Researcher: The target is a BMC domain-containing protein from Clostridium: MNKSIGIIETLGYTAALIAADMMLKMAYVDIVKIETIGSGLVSTIIEGDIESVKVALEVGAEAARSSGELIGIHSIAKPLLDLKHEVL

The starting binder is a nanobody, numbered sequentially: QVKLEESGGGLVQAGGSLRLSCAASGSTDDIFLTGWFRQAPGKEREFVADIGSALGSTYYADSVKGRFTIYRDNYKNTVYLQMNSLKPEDTAVYYCNALLFSTMENYWGQGTQVTVSS

Predicted complex (target, then binder):
Amino acid sequence: MNKSIGIIETLGYTAALIAADMMLKMAYVDIVKIETIGSGLVSTIIEGDIESVKVALEVGAEAARSSGELIGIHSIAKPLLDLKHEVL
Amino acid sequence: QVKLEESGGGLVQAGGSLRLSCAASGSTDDIFLTGWFRQAPGKEREFVADIGSALGSTYYADSVKGRFTIYRDNYKNTVYLQMNSLKPEDTAVYYCNALLFSTMENYWGQGTQVTVSS
């Protein structure tokens, strides 16, 4: 099964680290990267199965809202599912 | 695609209580967050509360903390907003909102009027 991707965008690195810490504690996901995009915006990218990414994004978003400013949440729930069957 | 139907609005005296309901149908398995926003005349729509579909995590606007409680009945695909200790400034049209996980699209209900008189 393809892994799902989750993305949390925050204003500030501290909010990103708090969100990442909570996601790792509460869900079976891997942090793919934490990347500063510019202007104080930080993108945290996670991967895991779809249920794990849902749990992670829920707790990560709540942590980011409570400790900093959550800017956005994104997901690729079933990445490359159709492309995998056609390309690979 | 999700359809949201609100109910439970009405006229109530200050200090009173109301419970709003938001029944969801359609692709409800894809819902990530369900929540409430409100819009008073002449104001921008503002966030009230939401609840997560995976763990039931809740988040409240500061203006309603301690007075409002959001909760879910998973068997009915219904999210409730219990509103206690209502104030005239709570008067607004209340909208149910659902954020879908796979698309990150928002779906909105038609709104239900809450009017709090002194």

How does it sit?

Modeller: Every structure and outcome here is computed, with no experimental measurement behind it. The binder covers a target helix and a neighbouring strand. CDR2 hydrogen-bonds to target Glu58 and forms a salt bridge with target Arg65, while CDR1 and CDR3 pack between helix and strand. Substitutions are always in the binder, and the residues they contact are the target's. Each mutant is compared with the template, the best design so far.

Researcher: Phe32 touches Leu57, Glu58 and Ile73; Asp50 pairs with Arg65; Phe101 contacts Ile50, Val53, Lys54, Leu57, Ser75 and Ala77. Any binding benefit from F32L/D50Y/F101M?

Modeller: None. It's a large predicted liability, with no reliable pose. Two rings and a charge go together, so the blame can't be divided.

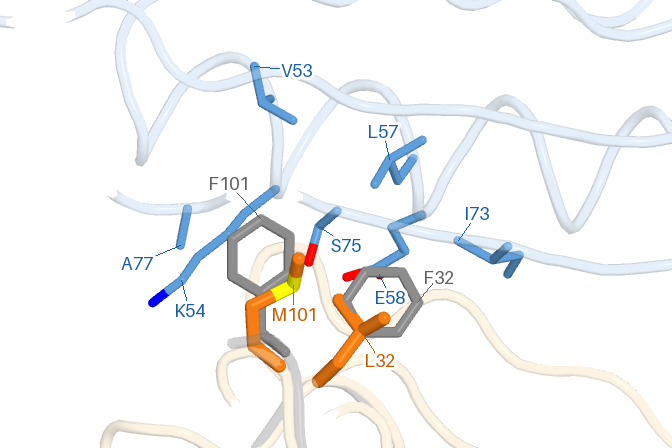
F101M and F32L laid onto the earlier pose near target Lys54, Leu57 and Ile73, with old side chains gray, new ones orange and target residues blue. Dashes in these pictures mark polar contacts in a single prediction; some don't hold up in repeat predictions, and the text doesn't count them.

Researcher: Suppose D50N alone were introduced, at the Arg65 salt bridge. What would happen?

Modeller: Binding is predicted to weaken sharply, again without a trustworthy pose. Asparagine is similar in size but neutral, which suggests the charge matters.

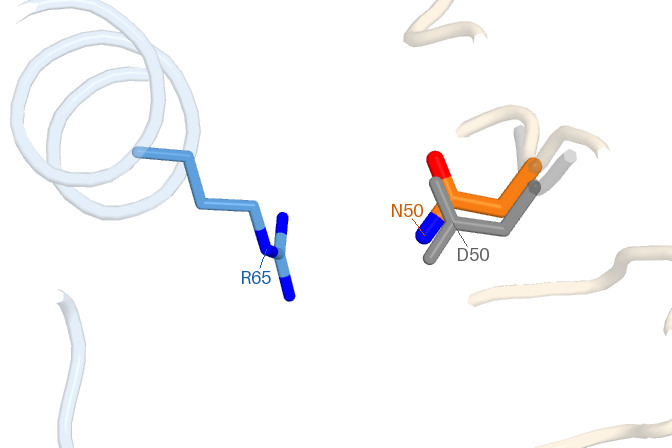
D50N with target Arg65.

Researcher: Leu55 lies against Val55 and Glu58, and Phe101 spans helix and strand. Does L55M/F101L retain, exceed or fall short of the template's binding?

Modeller: It falls far short in the predictions. Met55 keeps its predecessor's contacts and adds Val59, but Leu101 reaches only Lys54 and Ser75. The missing ring is the likelier cause.

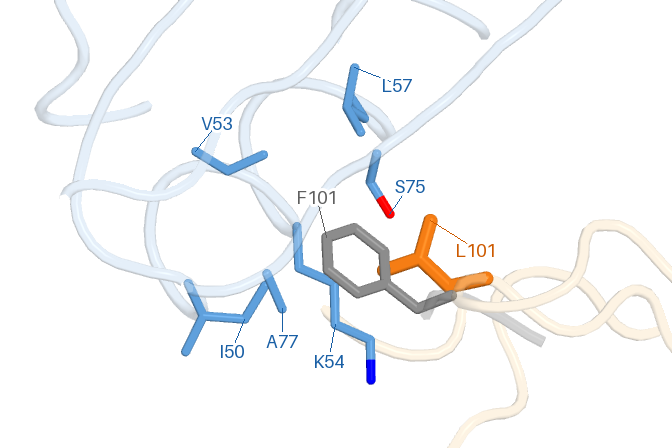
F101L with target Ile50, Val53, Lys54 and Ser75.

Researcher: Gly52 only grazes Glu58, whereas Phe101 packs broadly. Which binds more tightly, G52F/F101V or the template?

Modeller: The template, by a wide predicted margin. The mutant has no dependable pose. Valine may be too short for position 101, though neither substitution is isolated.

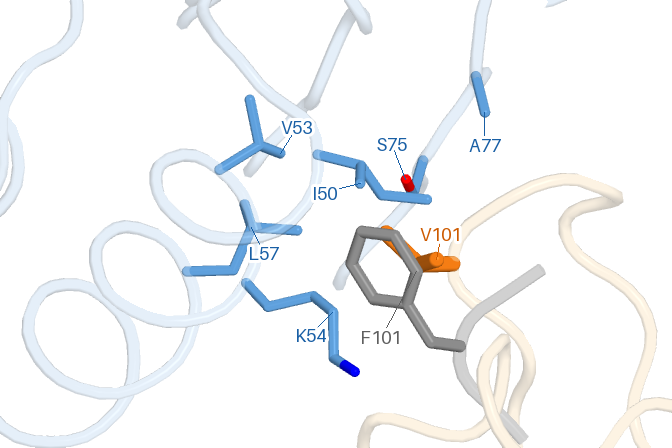
F101V with target Ile50, Val53, Lys54 and Ser75.

Researcher: Ser57 hydrogen-bonds to Glu58 through backbone and side chain. Any benefit from S57T?

Modeller: Yes, a predicted benefit, and this becomes the template. Thr57 keeps both bonds and also touches Glu62, although Phe32 loses Ile73. The added methyl probably supplies packing without sacrificing the hydroxyl.

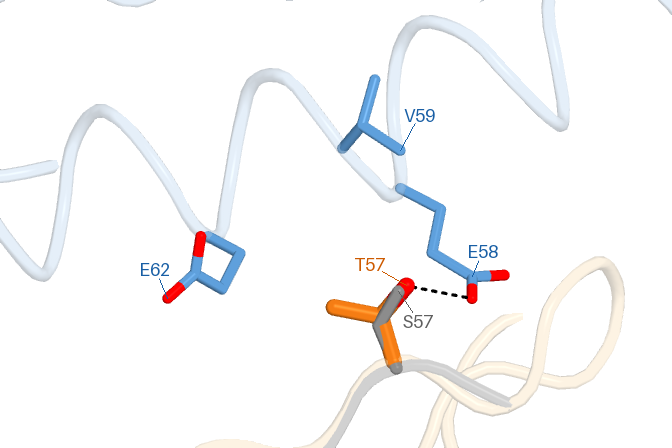
S57T with target Glu58, Val59 and Glu62.

Researcher: Phe101 now contacts Ile50, Val53, Lys54, Ser75 and Ala77. Suppose we introduce F101Q?

Modeller: Binding would probably weaken a great deal. Gln101 hydrogen-bonds to Ser75 but packs against only that residue and Lys54. Small gains elsewhere don't compensate, so this largely nonpolar patch seems to need a broad hydrophobic side chain.

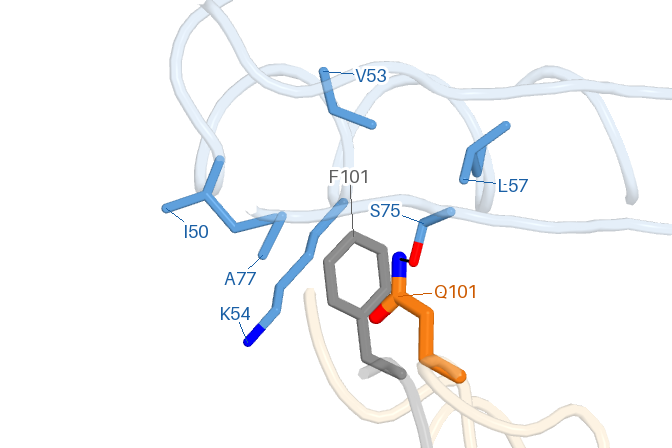
F101Q with target Ile50, Val53, Lys54 and Ser75.

Researcher: Phe32 rests on Leu57 and Glu58, Gly52 skims Glu58, and Thr57 touches Glu58 and Glu62. Does F32Y/G52F/T57S retain the template's binding?

Modeller: It retains it in the predictions, and the template stays. Tyr32 hydrogen-bonds to the backbone of Lys54 and Glu58, and Phe52 packs against Glu58, Ala61 and Ile73. Ser57 loses Glu62 and binder Ala54 loses Val55, so gains and losses may cancel.

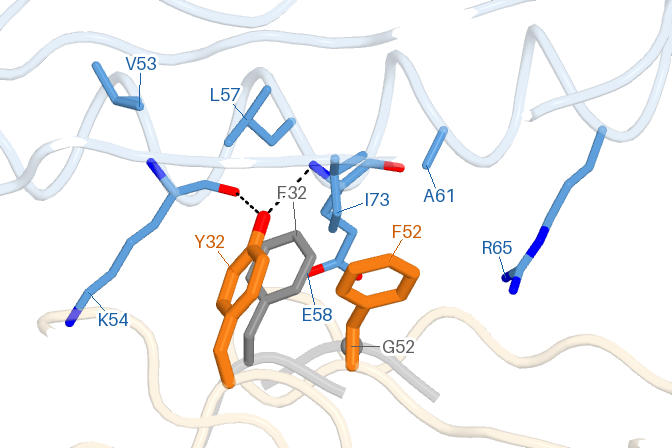
F32Y and G52F with target Lys54, Glu58, Ala61 and Ile73.

Researcher: Leu55 touches Val55 and bonds to Glu58, and Phe101 covers its nonpolar patch. Which binds more tightly, L55R/F101A or the template?

Modeller: The template is predicted to, by far. No credible pose emerges. Alanine presumably leaves the patch uncovered, and the arginine's effect can't be separated.

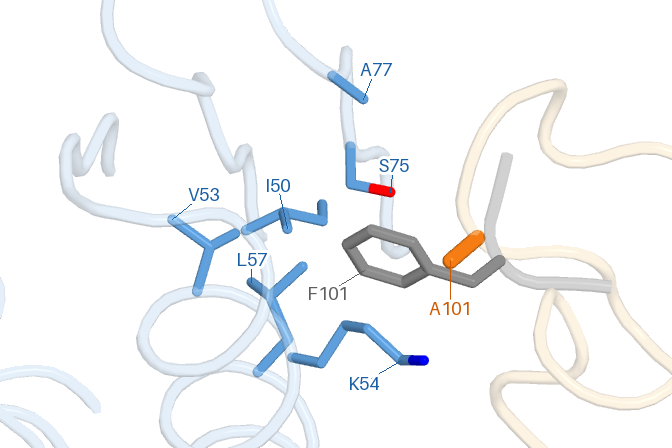
F101A with target Ile50, Val53, Lys54 and Ser75.

Researcher: Ala54 touches Val55 and bonds to Glu58 through its backbone, while Phe32 and Gly52 sit as before. Any benefit from F32Y/G52F/A54L?

Modeller: Yes, predicted binding improves, making this the template. Tyr32 and Phe52 repeat their earlier contacts, and Leu54 packs against Lys54 and Val55, though without the backbone bond. Compared with the earlier Tyr32/Phe52 mutant, this one has Leu54 and Thr57, and either or both may explain the difference.

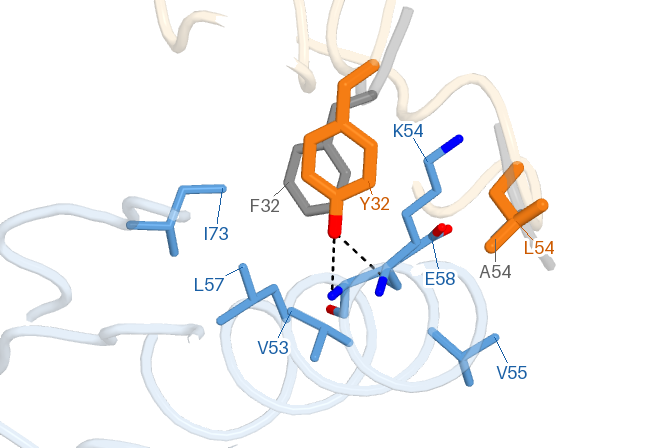
F32Y and A54L with target Lys54, Val55, Glu58 and Ile73.

Researcher: Ser102 hardly reaches Ala77, and Met104 lies on His74 and Ser75. Suppose we introduce S102M/M104N?

Modeller: Binding would likely improve, and both are carried forward. Met102 packs against Ile50, Ala77 and Lys78. Asn104 keeps the old contacts and adds a hydrogen bond to the backbone of Ser75. A longer nonpolar chain and an amide suited to a strand edge could both contribute.

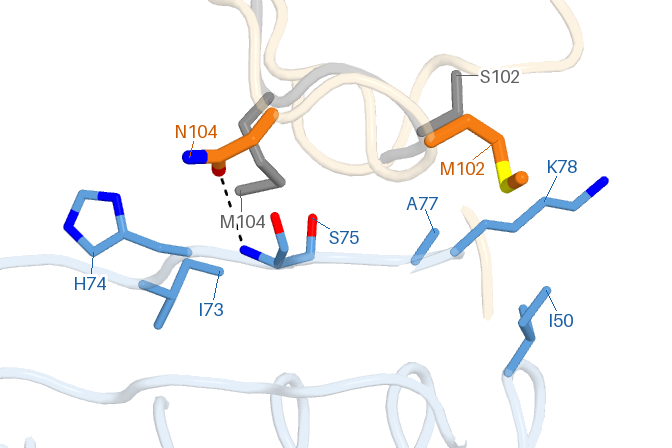
M104N and S102M with target Ile50, His74, Ser75, Ala77 and Lys78.

Researcher: Tyr32 bonds to the helix backbone, Leu54 touches Lys54 and Val55, and Thr57 reaches Glu62. Does Y32F/L54S/T57S retain, exceed or fall short of the template?

Modeller: It's predicted to fall short. Phe32 keeps the packing but not the hydrogen bonds, Ser54 makes only glancing contact, and Ser57 misses Glu62. Any of these losses could matter.

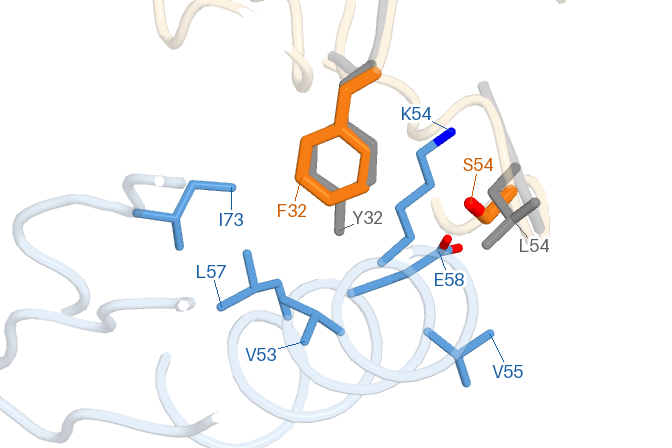
Y32F and L54S with target Lys54, Val55, Leu57 and Glu58.

Researcher: Leu99 packs against Ile73, and Asn104 against His74 and Ser75. Which binds more tightly, L99Y/N104E or the template?

Modeller: The template does, as modelled. Tyr99 hydrogen-bonds to Ser75 and Glu104 to His74, but the Ile73 packing and the asparagine's backbone bond go. The new bonds apparently don't repay that.

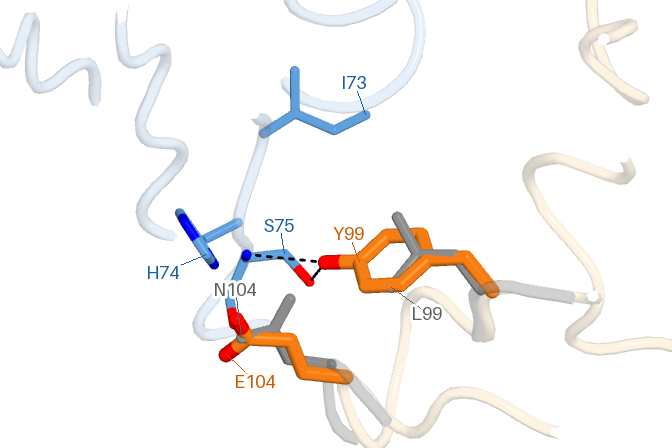
N104E and L99Y with target Ile73, His74 and Ser75.

Researcher: Leu33 brushes Ile73, and the backbone of Gly56 bonds to Glu58. Any benefit from L33Y/G56N?

Modeller: None; the predicted penalty is large. Asn56 keeps that bond and Tyr33 scarcely touches Arg65, but Tyr32 loses both its backbone partners. Either a bulkier neighbour or the loss of a flexible glycine might shift the loops.

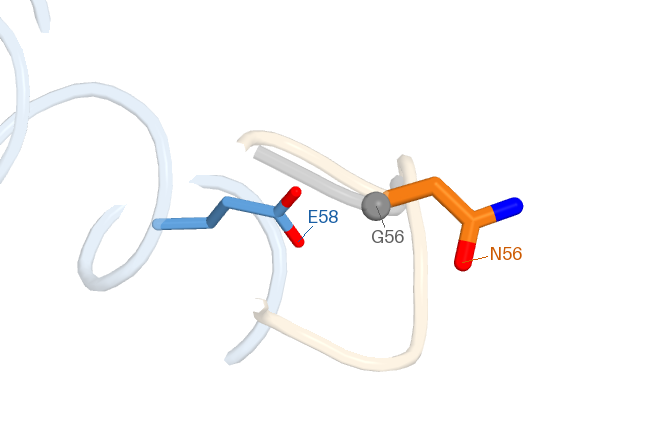
G56N with target Glu58.

Researcher: Leu54 rests on Lys54 and Val55. Suppose L54I were introduced?

Modeller: Binding would probably weaken. Ile54 gains a backbone bond to Glu58 but loses Val55. With the same atoms branching closer to the backbone, isoleucine seems a poorer fit.

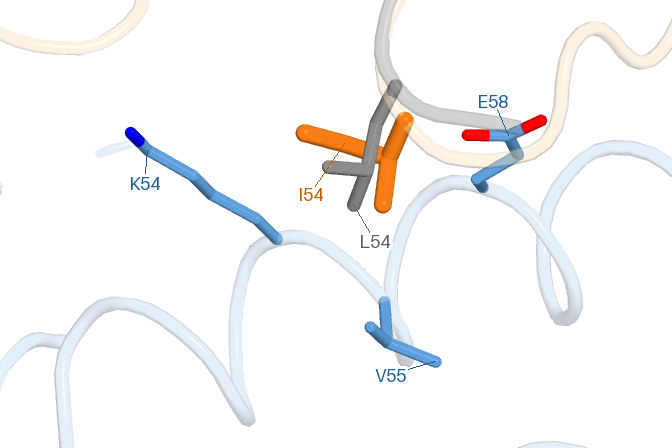
L54I with target Lys54, Val55 and Glu58.

Researcher: Tyr32 bonds to the backbone of Lys54 and Glu58, and Asn104 to that of Ser75. Does Y32F/N104M retain the template's binding?

Modeller: It falls short in the predictions. Both replacements keep the packing but lose those bonds, suggesting that at least one of the polar groups is useful.

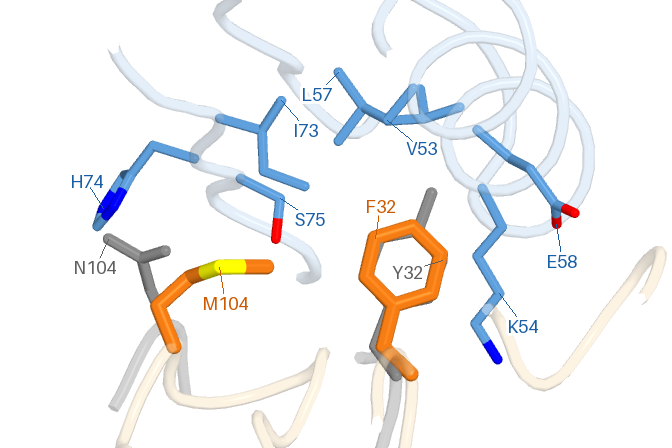
Y32F and N104M with target Lys54, Glu58, His74 and Ser75.

Researcher: Leu54 covers Lys54 and Val55, and Asn104 meets His74 and Ser75. Which binds more tightly, L54A/N104M or the template?

Modeller: The template is expected to. Ala54 only skims Glu58 and Met104 lacks the Ser75 bond, while Tyr32 loses Leu57 and Leu99 loses Ile73. The interface probably loosens at both sites.

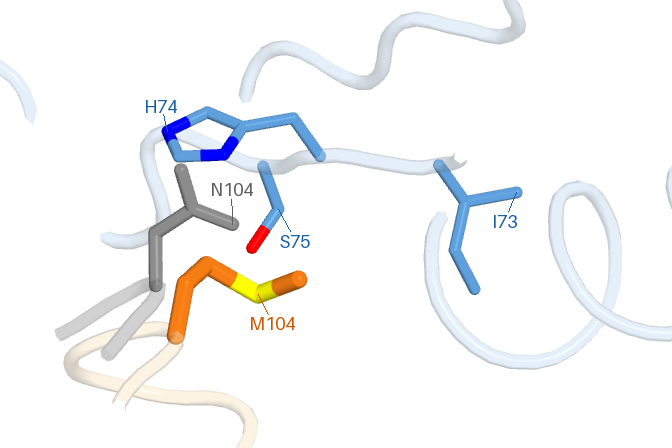
N104M with target Ile73, His74 and Ser75.

Researcher: Which design is best overall?

Modeller: The one carrying F32Y/G52F/A54L/S57T/S102M/M104N, with a confidently modelled interface and predicted binding far better than the start's: QVKLEESGGGLVQAGGSLRLSCAASGSTDDIYLTGWFRQAPGKEREFVADIFSLLGTTYYADSVKGRFTIYRDNYKNTVYLQMNSLKPEDTAVYYCNALLFMTNENYWGQGTQVTVSS

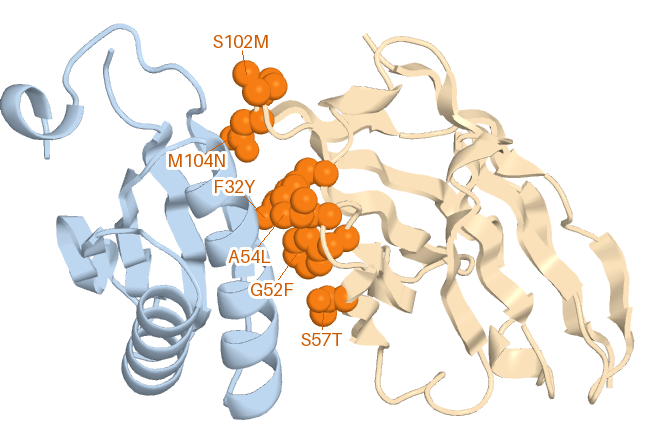
The whole final complex, with the target pale blue, the binder pale orange and side chains that differ from the start as orange spheres.

Researcher: What does this target want from a binder?

Modeller: The predictions favor a negative charge at binder position 50, facing target Arg65, and phenylalanine at 101, over the patch around target Ile50 and Val53. They also favor CDR2 hydrogen bonds to target Glu58, with threonine at 57, and leucine at 54 against target Lys54 and Val55.

With less certainty, because they arrived in combinations, they favor tyrosine at 32 and asparagine at 104 to bond with the target's backbone, and phenylalanine at 52 and methionine at 102 to extend the packing.

They argue against neutralizing Asp50, putting smaller or polar residues at 101, trading nonpolar packing for new hydrogen bonds, and enlarging binder positions 33 and 56 together.